# Side-chain changes in a minibinder against an ESX-1 secretion-associated protein

The starting design is a 90-residue minibinder that lays its second and third helices across a largely helical face of its target, an ESX-1 secretion-associated protein from Mycobacteriaceae. All structures and outcomes here come from computation rather than measurement.

Target sequence: MPENIHVDQGVLTNAAGNHREASDYLATVPASHEAIQTTLSALGPIYGDFRRAAGALLDARKNCYDDQSNEHAEMSDNLNLAVTTWNQHEDDAATSFRRLTDGR

Starting binder sequence: MSIEEKIEILAEIKEIFRLVKIKLKKVINKLEKKGEEESKKELKLVFKALDDLEDFLEEDVKIPSKKFKEFKEAMSDLYKAVKKVLKKLA

A model of the two together, with the target as the first chain:
């Protein structure tokens, strides 16, 4: 049975797209913090410790989601690069084969 | 950290929010009986902020494991800050 080394670029491109969509979604999650930030800003001075702790929690949460978003974006970029690299290898092989068949 | 460990920690945090909201409700009721309208209004804002933060917990299972410890520490600090407010108002 011949070995099949064919890479389905459509599968890789689709996976890259799915990762990009996940990245974009995760980057939007911290936008929900705006309503809480408005509520916190309305609190008087005796709630200063609470306001600072809640703000720090929102910052930590944002950092977690931004990091996850970046990981998905990196995976998407790596998948697209894999497709580009695969296409270059195929083009190089085809060029080399043509040179041989031209009687050089 | 396993996904099961994260779920257990988030469940513990949700229980802490529940207990804190119960205590906040009791203090809000005391302020209402005393006619302390400005303090009642502000403590209701604290309640609303905690309620909103609790709603995030369903999404927070997605937090990557390597970052989850920092998130957990921030949640612990928030709990301590709420306890301080409740002691001052008790």
């Amino acid at each position: 049975m011949p070995e099949n080394i064919h890479v389905d670029q459509g599968v890789l491109t689709n996976a890259a797209g799915n990762h990009r969509e996940a990245s974009d979604y995760l980057a939007t999650v911290p936008a929900s913090h705006e309503a809480i930030q408005t509520t916190l800003s309305a609190l008087g001075p005796i709630y200063g410790d609470f306001r600072r702790a809640a703000g720090a929690l929102l910052d930590a949460r944002k950092n977690c989601y931004d990091d996850q978003s970046n990981e998905h974006a990196e995976m998407s970029d790596n998948l697209n690069l894999a497709v580009t690299t695969w296409n270059q290898h195929e083009d190089d092989a085809a060029t080399s084969f043509r040179r041989l068949t031209d009687g050089r | 950290m396993s996904i099961e460990e994260k779920i257990e920690i988030l469940a513990e945090i949700k229980e802490i929010f529940r207990l804190v909201k119960i205590k906040l409700k009791k203090v809000i009721n005391k302020l209402e009986k005393k006619g302390e309208e400005e303090s009642k209004k502000e403590l209701k804002l604290v309640f609303k902020a905690l309620d909103d933060l609790e709603d995030f917990l369903e999404e927070d299972v997605k937090i990557p494991s390597k970052k989850f410890k920092e998130f957990k520490e921030a949640m612990s600090d928030l709990y301590k800050a709420v306890k301080k407010v409740l002691k001052k108002l008790a």

Binder Val46, Ala49, Leu50, Leu78 and Val82 surround target Phe50, while binder Leu53 and Phe56 cover target Ile36. At one end, binder Glu42 hydrogen-bonds to the target loop backbone at Gly44. Toward the other, binder Asp60 forms a salt bridge with target Arg61. Each variant carries mutations in the parent sequence, meaning the best binder so far.

## 1. E59D

Binder Glu59, in helix 2, hydrogen-bonds through its backbone to target Tyr65. For this binder, E59D is predicted to be binding-neutral. Aspartate keeps both the charge and the backbone bond, which probably makes its shorter length unimportant. The parent sequence stands.

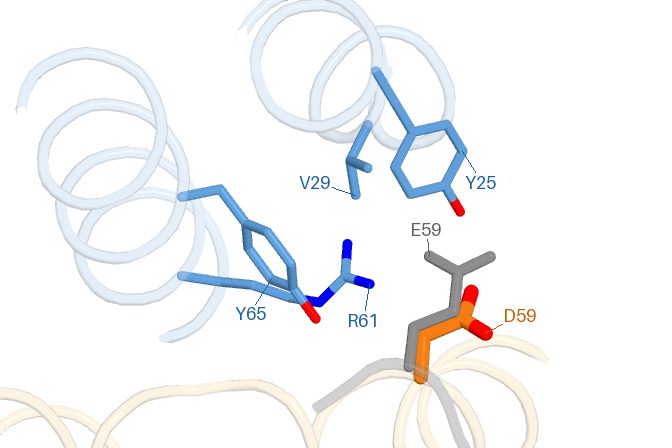
E59D beside target Tyr25, Val29, Arg61 and Tyr65, with the old side chain gray, the new one orange and target residues blue. In every panel, a dashed line is a polar contact in that particular model; only those that persist from model to model count as bonds in the text.

## 2. E59Q/I63L/A74N

Binder Glu59 changes along with loop residue Ile63, which contacts target Cys64 and Tyr65, and helix 3 residue Ala74, which contacts target Leu57. In the model, this variant looks like a better binder than the parent sequence, and replaces it. Gln59 hydrogen-bonds to target Arg61, while Leu63 and Asn74 keep their predecessors' partners. Helix 3 also reaches target Ala60. The new bond may contribute, but no mutation is isolated.

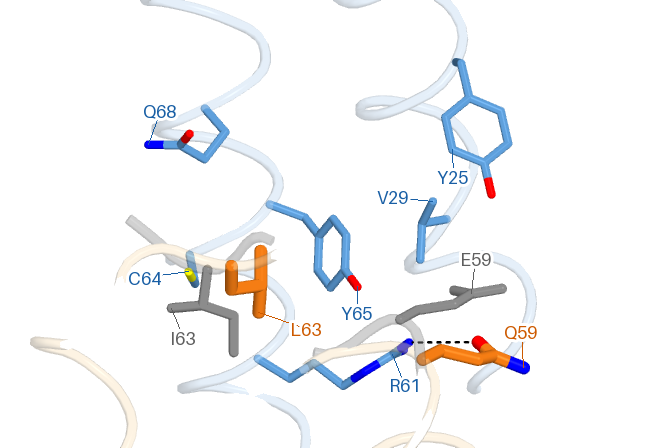
E59Q and I63L with target Tyr25, Val29, Arg61, Cys64, Tyr65 and Gln68.

## 3. L53F

Binder Leu53, in helix 2, rests against target Ile36, Leu57 and Leu58. With L53F, the binder is expected to bind about as tightly, so leucine stays. The ring keeps those partners and adds target Ala54, but binder Leu50 loses target Phe50. This hydrophobic patch seems to accept extra bulk without net benefit.

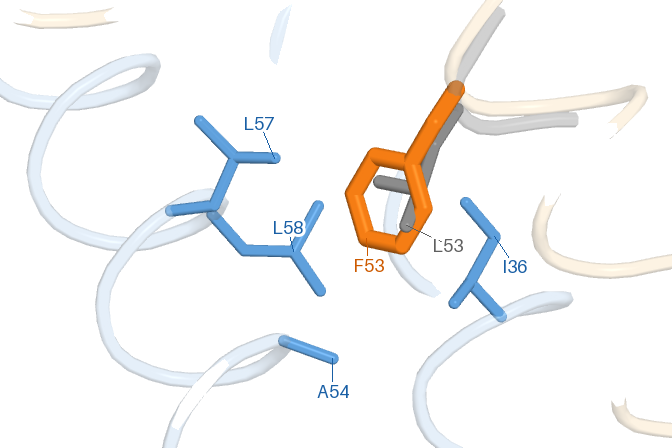
L53F among target Ile36, Ala54, Leu57 and Leu58.

## 4. L43Q

Binder Leu43, in helix 2, lies against Tyr47 of the target loop. The predicted effect of L43Q is weaker binding, and it is dropped. Glutamine finds no lasting partner, and binder Ala81 loses target Phe50. A polar amide probably covers the tyrosine ring less well than leucine does.

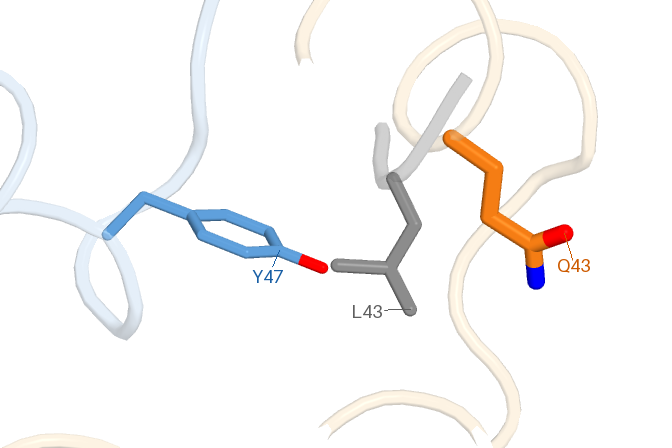
L43Q beside target Tyr47.

## 5. A49G/D52N/L63F

In helix 2, binder Ala49 contacts target Phe50 and binder Asp52 contacts target Ile36, while the binder's loop residue Leu63 meets target Cys64 and Tyr65. Together, these mutations are predicted to hurt binding and are not kept. The binder shifts, Gly49 only grazes target Ile36, Asn52 only grazes target Arg61, and Phe63 retains just target Cys64. Glycine removes a methyl group and may loosen the helix, though its share of the loss is unknown.

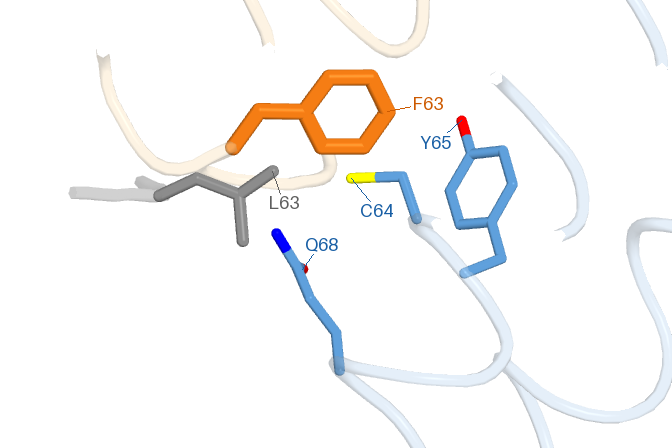
L63F with target Cys64, Tyr65 and Gln68, the old binder overlaid on the new pose.

## 6. S39L/E70A/F71L

Binder Ser39, in helix 2, brushes target Tyr47. In helix 3, binder Glu70 contacts target Ala60, and binder Phe71 contacts target Leu57, Ala60 and Arg61. With S39L/E70A/F71L, predicted binding holds steady, and the parent sequence stays. Leu39 remains peripheral, Ala70 has no stable contact, and Leu71 adds target Cys64. Binder Lys67 gains a salt bridge to target Glu71, but the hydrogen bond to target Gly44 disappears. Gains and losses may cancel.

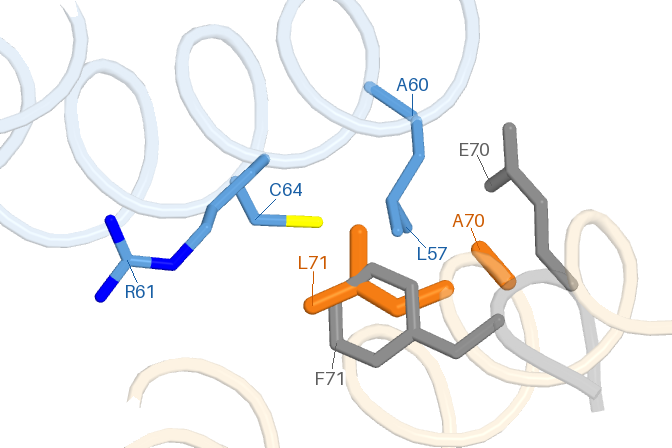
F71L and E70A with target Leu57, Ala60, Arg61 and Cys64.

## 7. S39L

Binder Ser39, on the fringe of target Tyr47, now changes alone. For this binder, S39L hinders predicted binding and is discarded. Leucine still scarcely reaches the tyrosine, binder Glu42 again loses its bond to target Gly44, and binder Leu89 loses target Ile46. The larger side chain may disturb the fit against the target loop, a cost that E70A/F71L apparently offsets in variant 6.

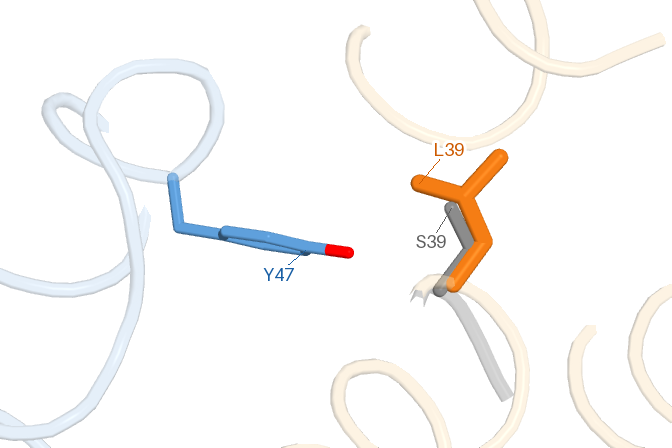
S39L beside target Tyr47.

## 8. L53G

Binder Leu53, which spans target Ile36, Leu57 and Leu58, becomes glycine. The modelled variant looks like a worse binder than the parent sequence and is set aside. Gly53 only skims target Arg61, and the binder moves, pulling its Glu42 away from target Gly44 and Tyr47. Since phenylalanine is tolerated here, the position probably needs a sizeable hydrophobic side chain.

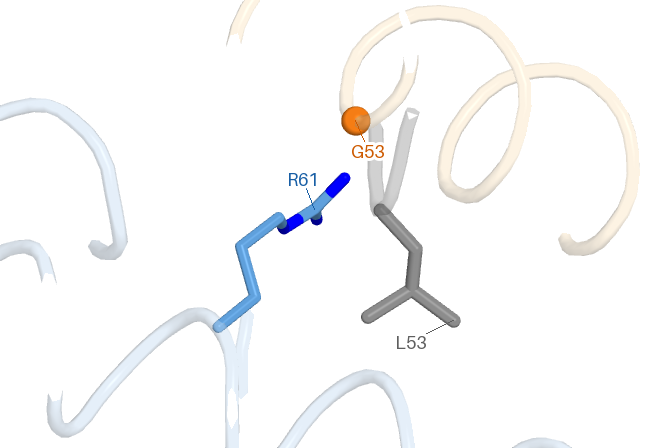
L53G near target Arg61, the old binder overlaid on the new pose.

## 9. F71I

Binder Phe71 sits against target Leu57, Ala60 and Arg61. With F71I, the binder is expected to bind more tightly, and this variant becomes the parent sequence. Ile71 keeps target Leu57 and Arg61 and trades Ala60 for Cys64, while binder Met75 regains target Leu57. A compact aliphatic side chain may fit this helical surface better than a ring, consistent with Leu71 also reaching target Cys64 in variant 6.

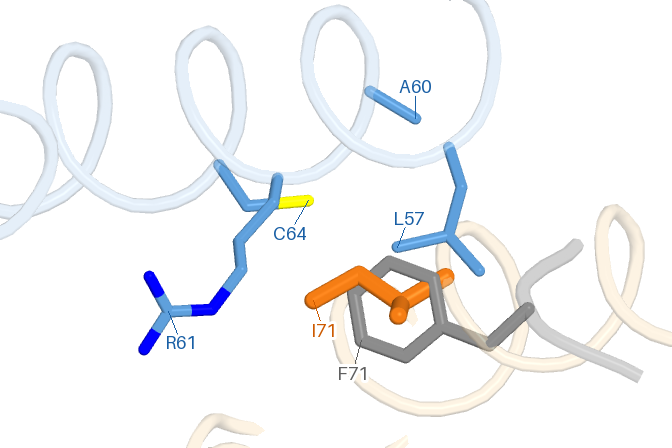
F71I with target Leu57, Ala60, Arg61 and Cys64.

## 10. F56P/L63V/M75A

Binder Phe56, in helix 2, covers target Ser32, His33, Ile36 and Arg61. Binder Leu63 now contacts target Tyr65, and binder Met75, in helix 3, contacts target Leu57. The computed effect of these mutations is much weaker binding, and none is kept. Pro56 retains only target Arg61, Val63 meets target Cys64 and Tyr65, and Ala75 hardly reaches target Leu57. Proline is a plausible cause, since it removes a broad aromatic surface and disrupts helical hydrogen bonding, but it is not tested alone.

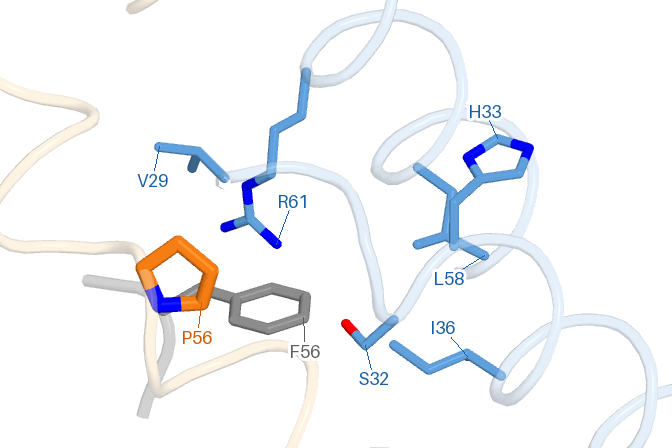
F56P with target Val29, Ser32, His33, Ile36, Leu58 and Arg61.

## 11. L43I/Q59A/V82R

Binder Leu43 contacts target Tyr47, and binder Val82, in helix 3, contacts target Phe50. In this parent sequence, Gln59 hydrogen-bonds to target Tyr25 and Arg61 and leans on Val29 and Tyr65. The combination is predicted to hurt binding severely and is dropped. Ile43 and Arg82 keep the same partners, but Ala59 retains only a faint contact with target Tyr65. Both the lost hydrogen bonds and a charge in the hydrophobic cluster could contribute.

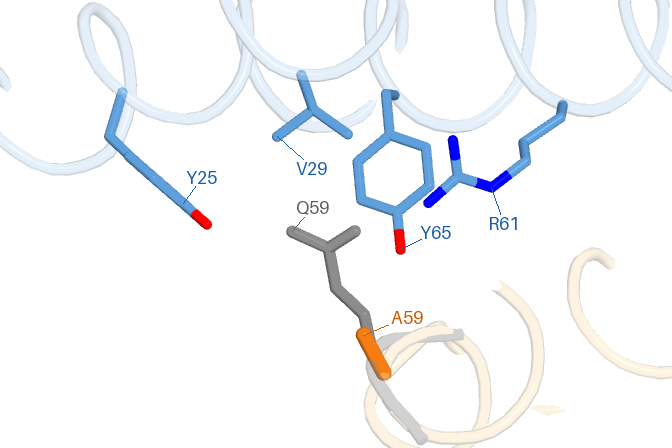
Q59A with target Tyr25, Val29, Arg61 and Tyr65.

## 12. E42F/Q59E/V85L

Binder Glu42, in helix 2, bonds to target Gly44 and shares target Tyr47 with binder Val85 of helix 3. Binder Gln59 bridges target Tyr25 and Arg61. With E42F/Q59E/V85L, modelled binding weakens sharply, so the parent sequence stays. The pose changes: Phe42 lies against target Thr39, Leu40 and Leu43, Glu59 has no persistent partner, and Leu85 adds target Ile46. Losing polar anchors at both ends may let helix 2 slide.

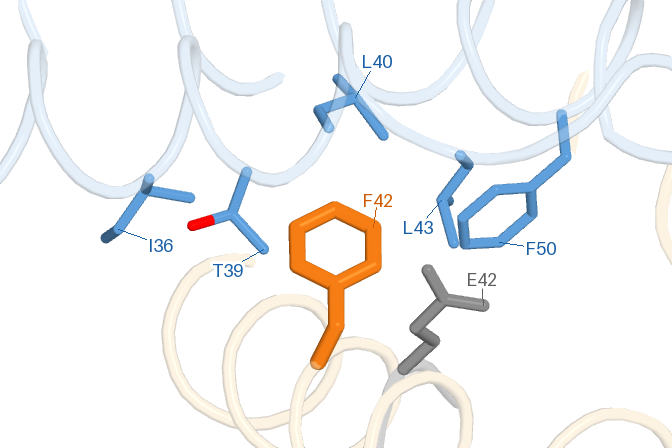
E42F with target Ile36, Thr39, Leu40, Leu43 and Phe50, the old binder overlaid on the new pose.

## 13. A49M

Binder Ala49 places its methyl group against target Phe50. For this binder, A49M is predicted to hinder binding greatly and is rejected. Methionine instead contacts target Ile36, Leu57, Leu58 and Arg61 in a displaced pose, and binder Glu42 loses target Gly44 and Tyr47. The original arrangement probably lacks room for a long side chain, so the new contacts come at the expense of the overall fit.

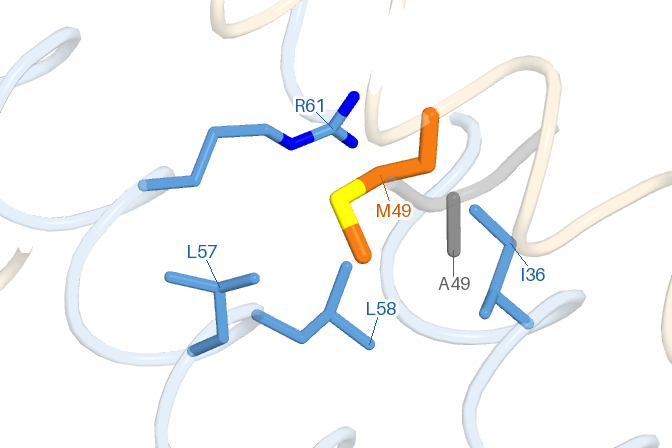
A49M with target Ile36, Leu57, Leu58 and Arg61, the old binder overlaid on the new pose.

## 14. A49L/Q59E/L63A

Binder Ala49 contacts target Phe50, binder Gln59 bonds to target Tyr25 and Arg61, and binder Leu63 contacts target Tyr65. In the prediction, this variant looks like a worse binder than the parent sequence and is not kept. Leu49 adds target Ile36, Thr39 and Leu40, Glu59 forms a salt bridge with target Arg61, and Ala63 nearly loses target Tyr65. Binder Asp52 and Leu53 both lose target Ile36, suggesting that Leu49 holds its neighbors off the surface, although the other mutations may matter too.

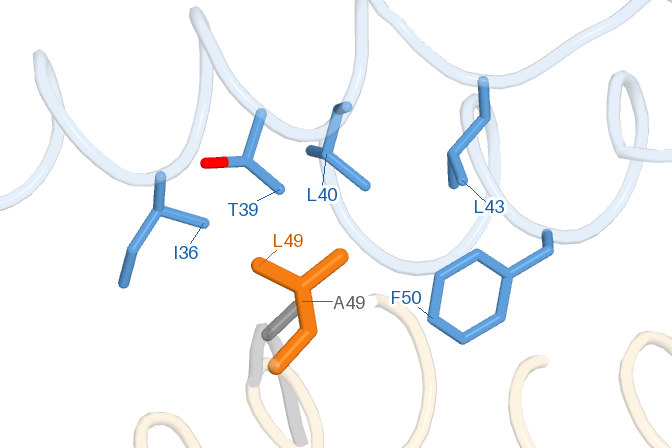
A49L with target Ile36, Thr39, Leu40, Leu43 and Phe50.

## 15. A49S/I71T/L78N

Binder Ala49 contacts target Phe50, and binder Ile71 contacts target Leu57, Arg61 and Cys64. Binder Leu78, in helix 3, covers target Phe50, Ala53 and Ala54. With these mutations, the binder is expected to bind far less tightly, and they are discarded. Ser49 adds target Ile36, Thr71 only brushes target Leu57, and Asn78 keeps leucine's partners while hydrogen-bonding to the target backbone at Ala53 and Ala54. Those bonds probably cannot repay the lost packing and the cost of burying polar groups.

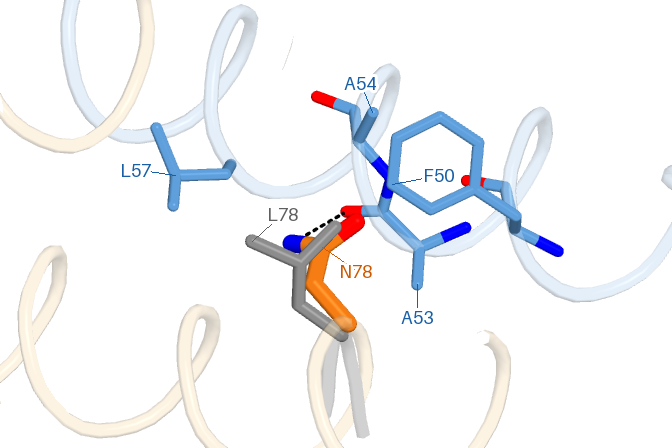
L78N with target Phe50, Ala53, Ala54 and Leu57.

## 16. D60R/A81F/V85F

Binder Asp60, in helix 2, pairs with target Arg61 and hydrogen-bonds to target Tyr65. In helix 3, binder Ala81 contacts target Asp49 and Phe50, and binder Val85 contacts target Tyr47. This set is predicted to hurt binding badly and is dropped. The binder repositions, with Arg60 scarcely reaching target Tyr65, Phe81 on target Tyr47 and Phe50, and Phe85 on target Ile46. Binder Phe56 loses target Ser32, His33 and Ile36. Repulsion between the arginines and crowding by the new rings are both plausible causes.

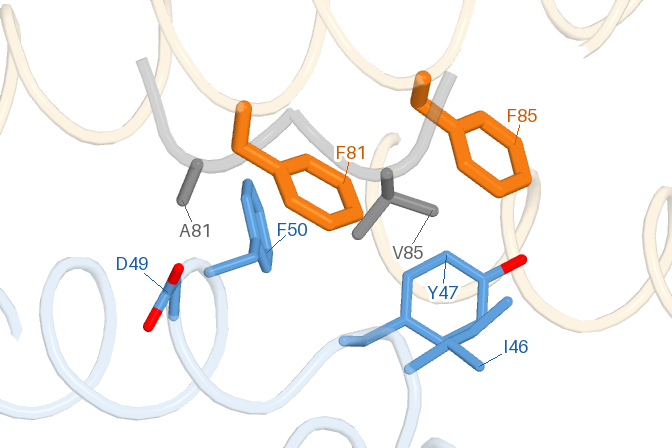
A81F and V85F with target Ile46, Tyr47, Asp49 and Phe50.

## 17. S39A/L45I/E70Q

Binder Leu45, in helix 2, contacts target Thr39 and Leu43. Binder Ser39 grazes target Tyr47, and binder Glu70 now grazes target Ala60 and Cys64. The expected effect of these mutations is weaker binding, and the parent sequence stays. Ala39 remains marginal, Gln70 has no stable partner, and Ile45 keeps only target Thr39. Isoleucine's branching may shorten its reach, but the local changes do not explain why distant binder Gln59 loses target Tyr25 and Val29.

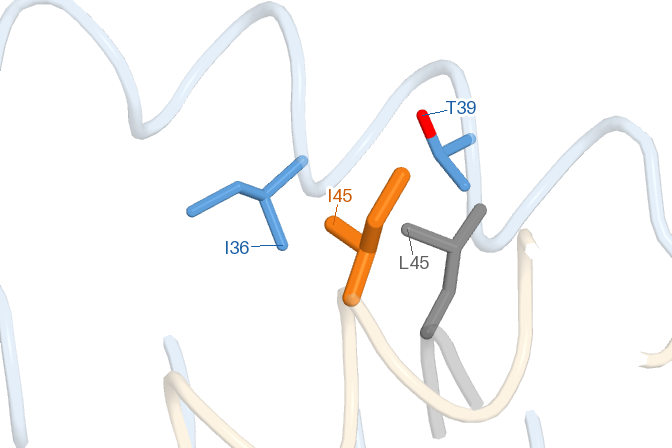
L45I with target Ile36 and Thr39, the old binder overlaid on the new pose.

## The final design and what the target favors

The best design is variant 9, which carries E59Q/I63L/F71I/A74N. It is predicted to bind far better than the starting design, with a confidently modelled interface.

Final binder sequence: MSIEEKIEILAEIKEIFRLVKIKLKKVINKLEKKGEEESKKELKLVFKALDDLEDFLEQDVKLPSKKFKEIKENMSDLYKAVKKVLKKLA

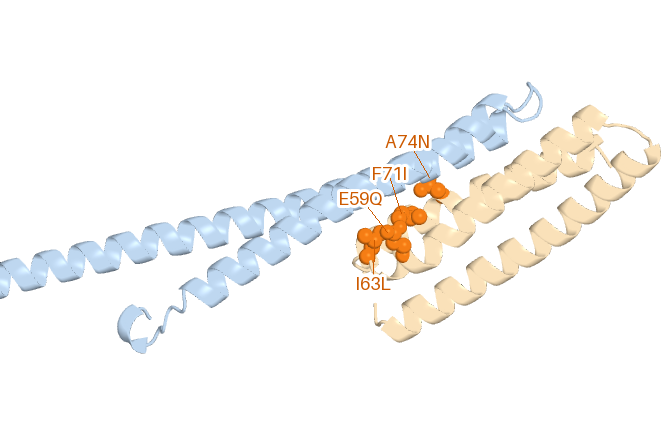
The final complex, with the target pale blue, the binder pale orange and side chains that differ from the start as orange spheres.

The predictions favor a closely fitted hydrophobic center over target Ile36, Phe50 and Leu57. On the binder, single mutations support a small alanine at 49, leucine or phenylalanine at 53, isoleucine at 71, and a nonpolar residue at 43 against target Tyr47. Binder Leu45, Phe56, Leu78 and Val82 extend this surface, although the evidence for keeping them comes from combined mutations.

Polar anchors flank that center in the favored model. Binder Glu42 bonds to the backbone of target Gly44, while binder Gln59 and Asp60 between them engage target Tyr25, Arg61 and Tyr65.

The predictions argue against bulk at binder positions 39 and 49, glycine at 53 and glutamine at 43. Less directly, they disfavor proline at 56, positive charge at 60 or 82, polar residues at 71 and 78, and large rings at 42, 81 and 85. They favor preserving the pose over adding local contacts, since every variant that displaces the binder is predicted to bind more weakly.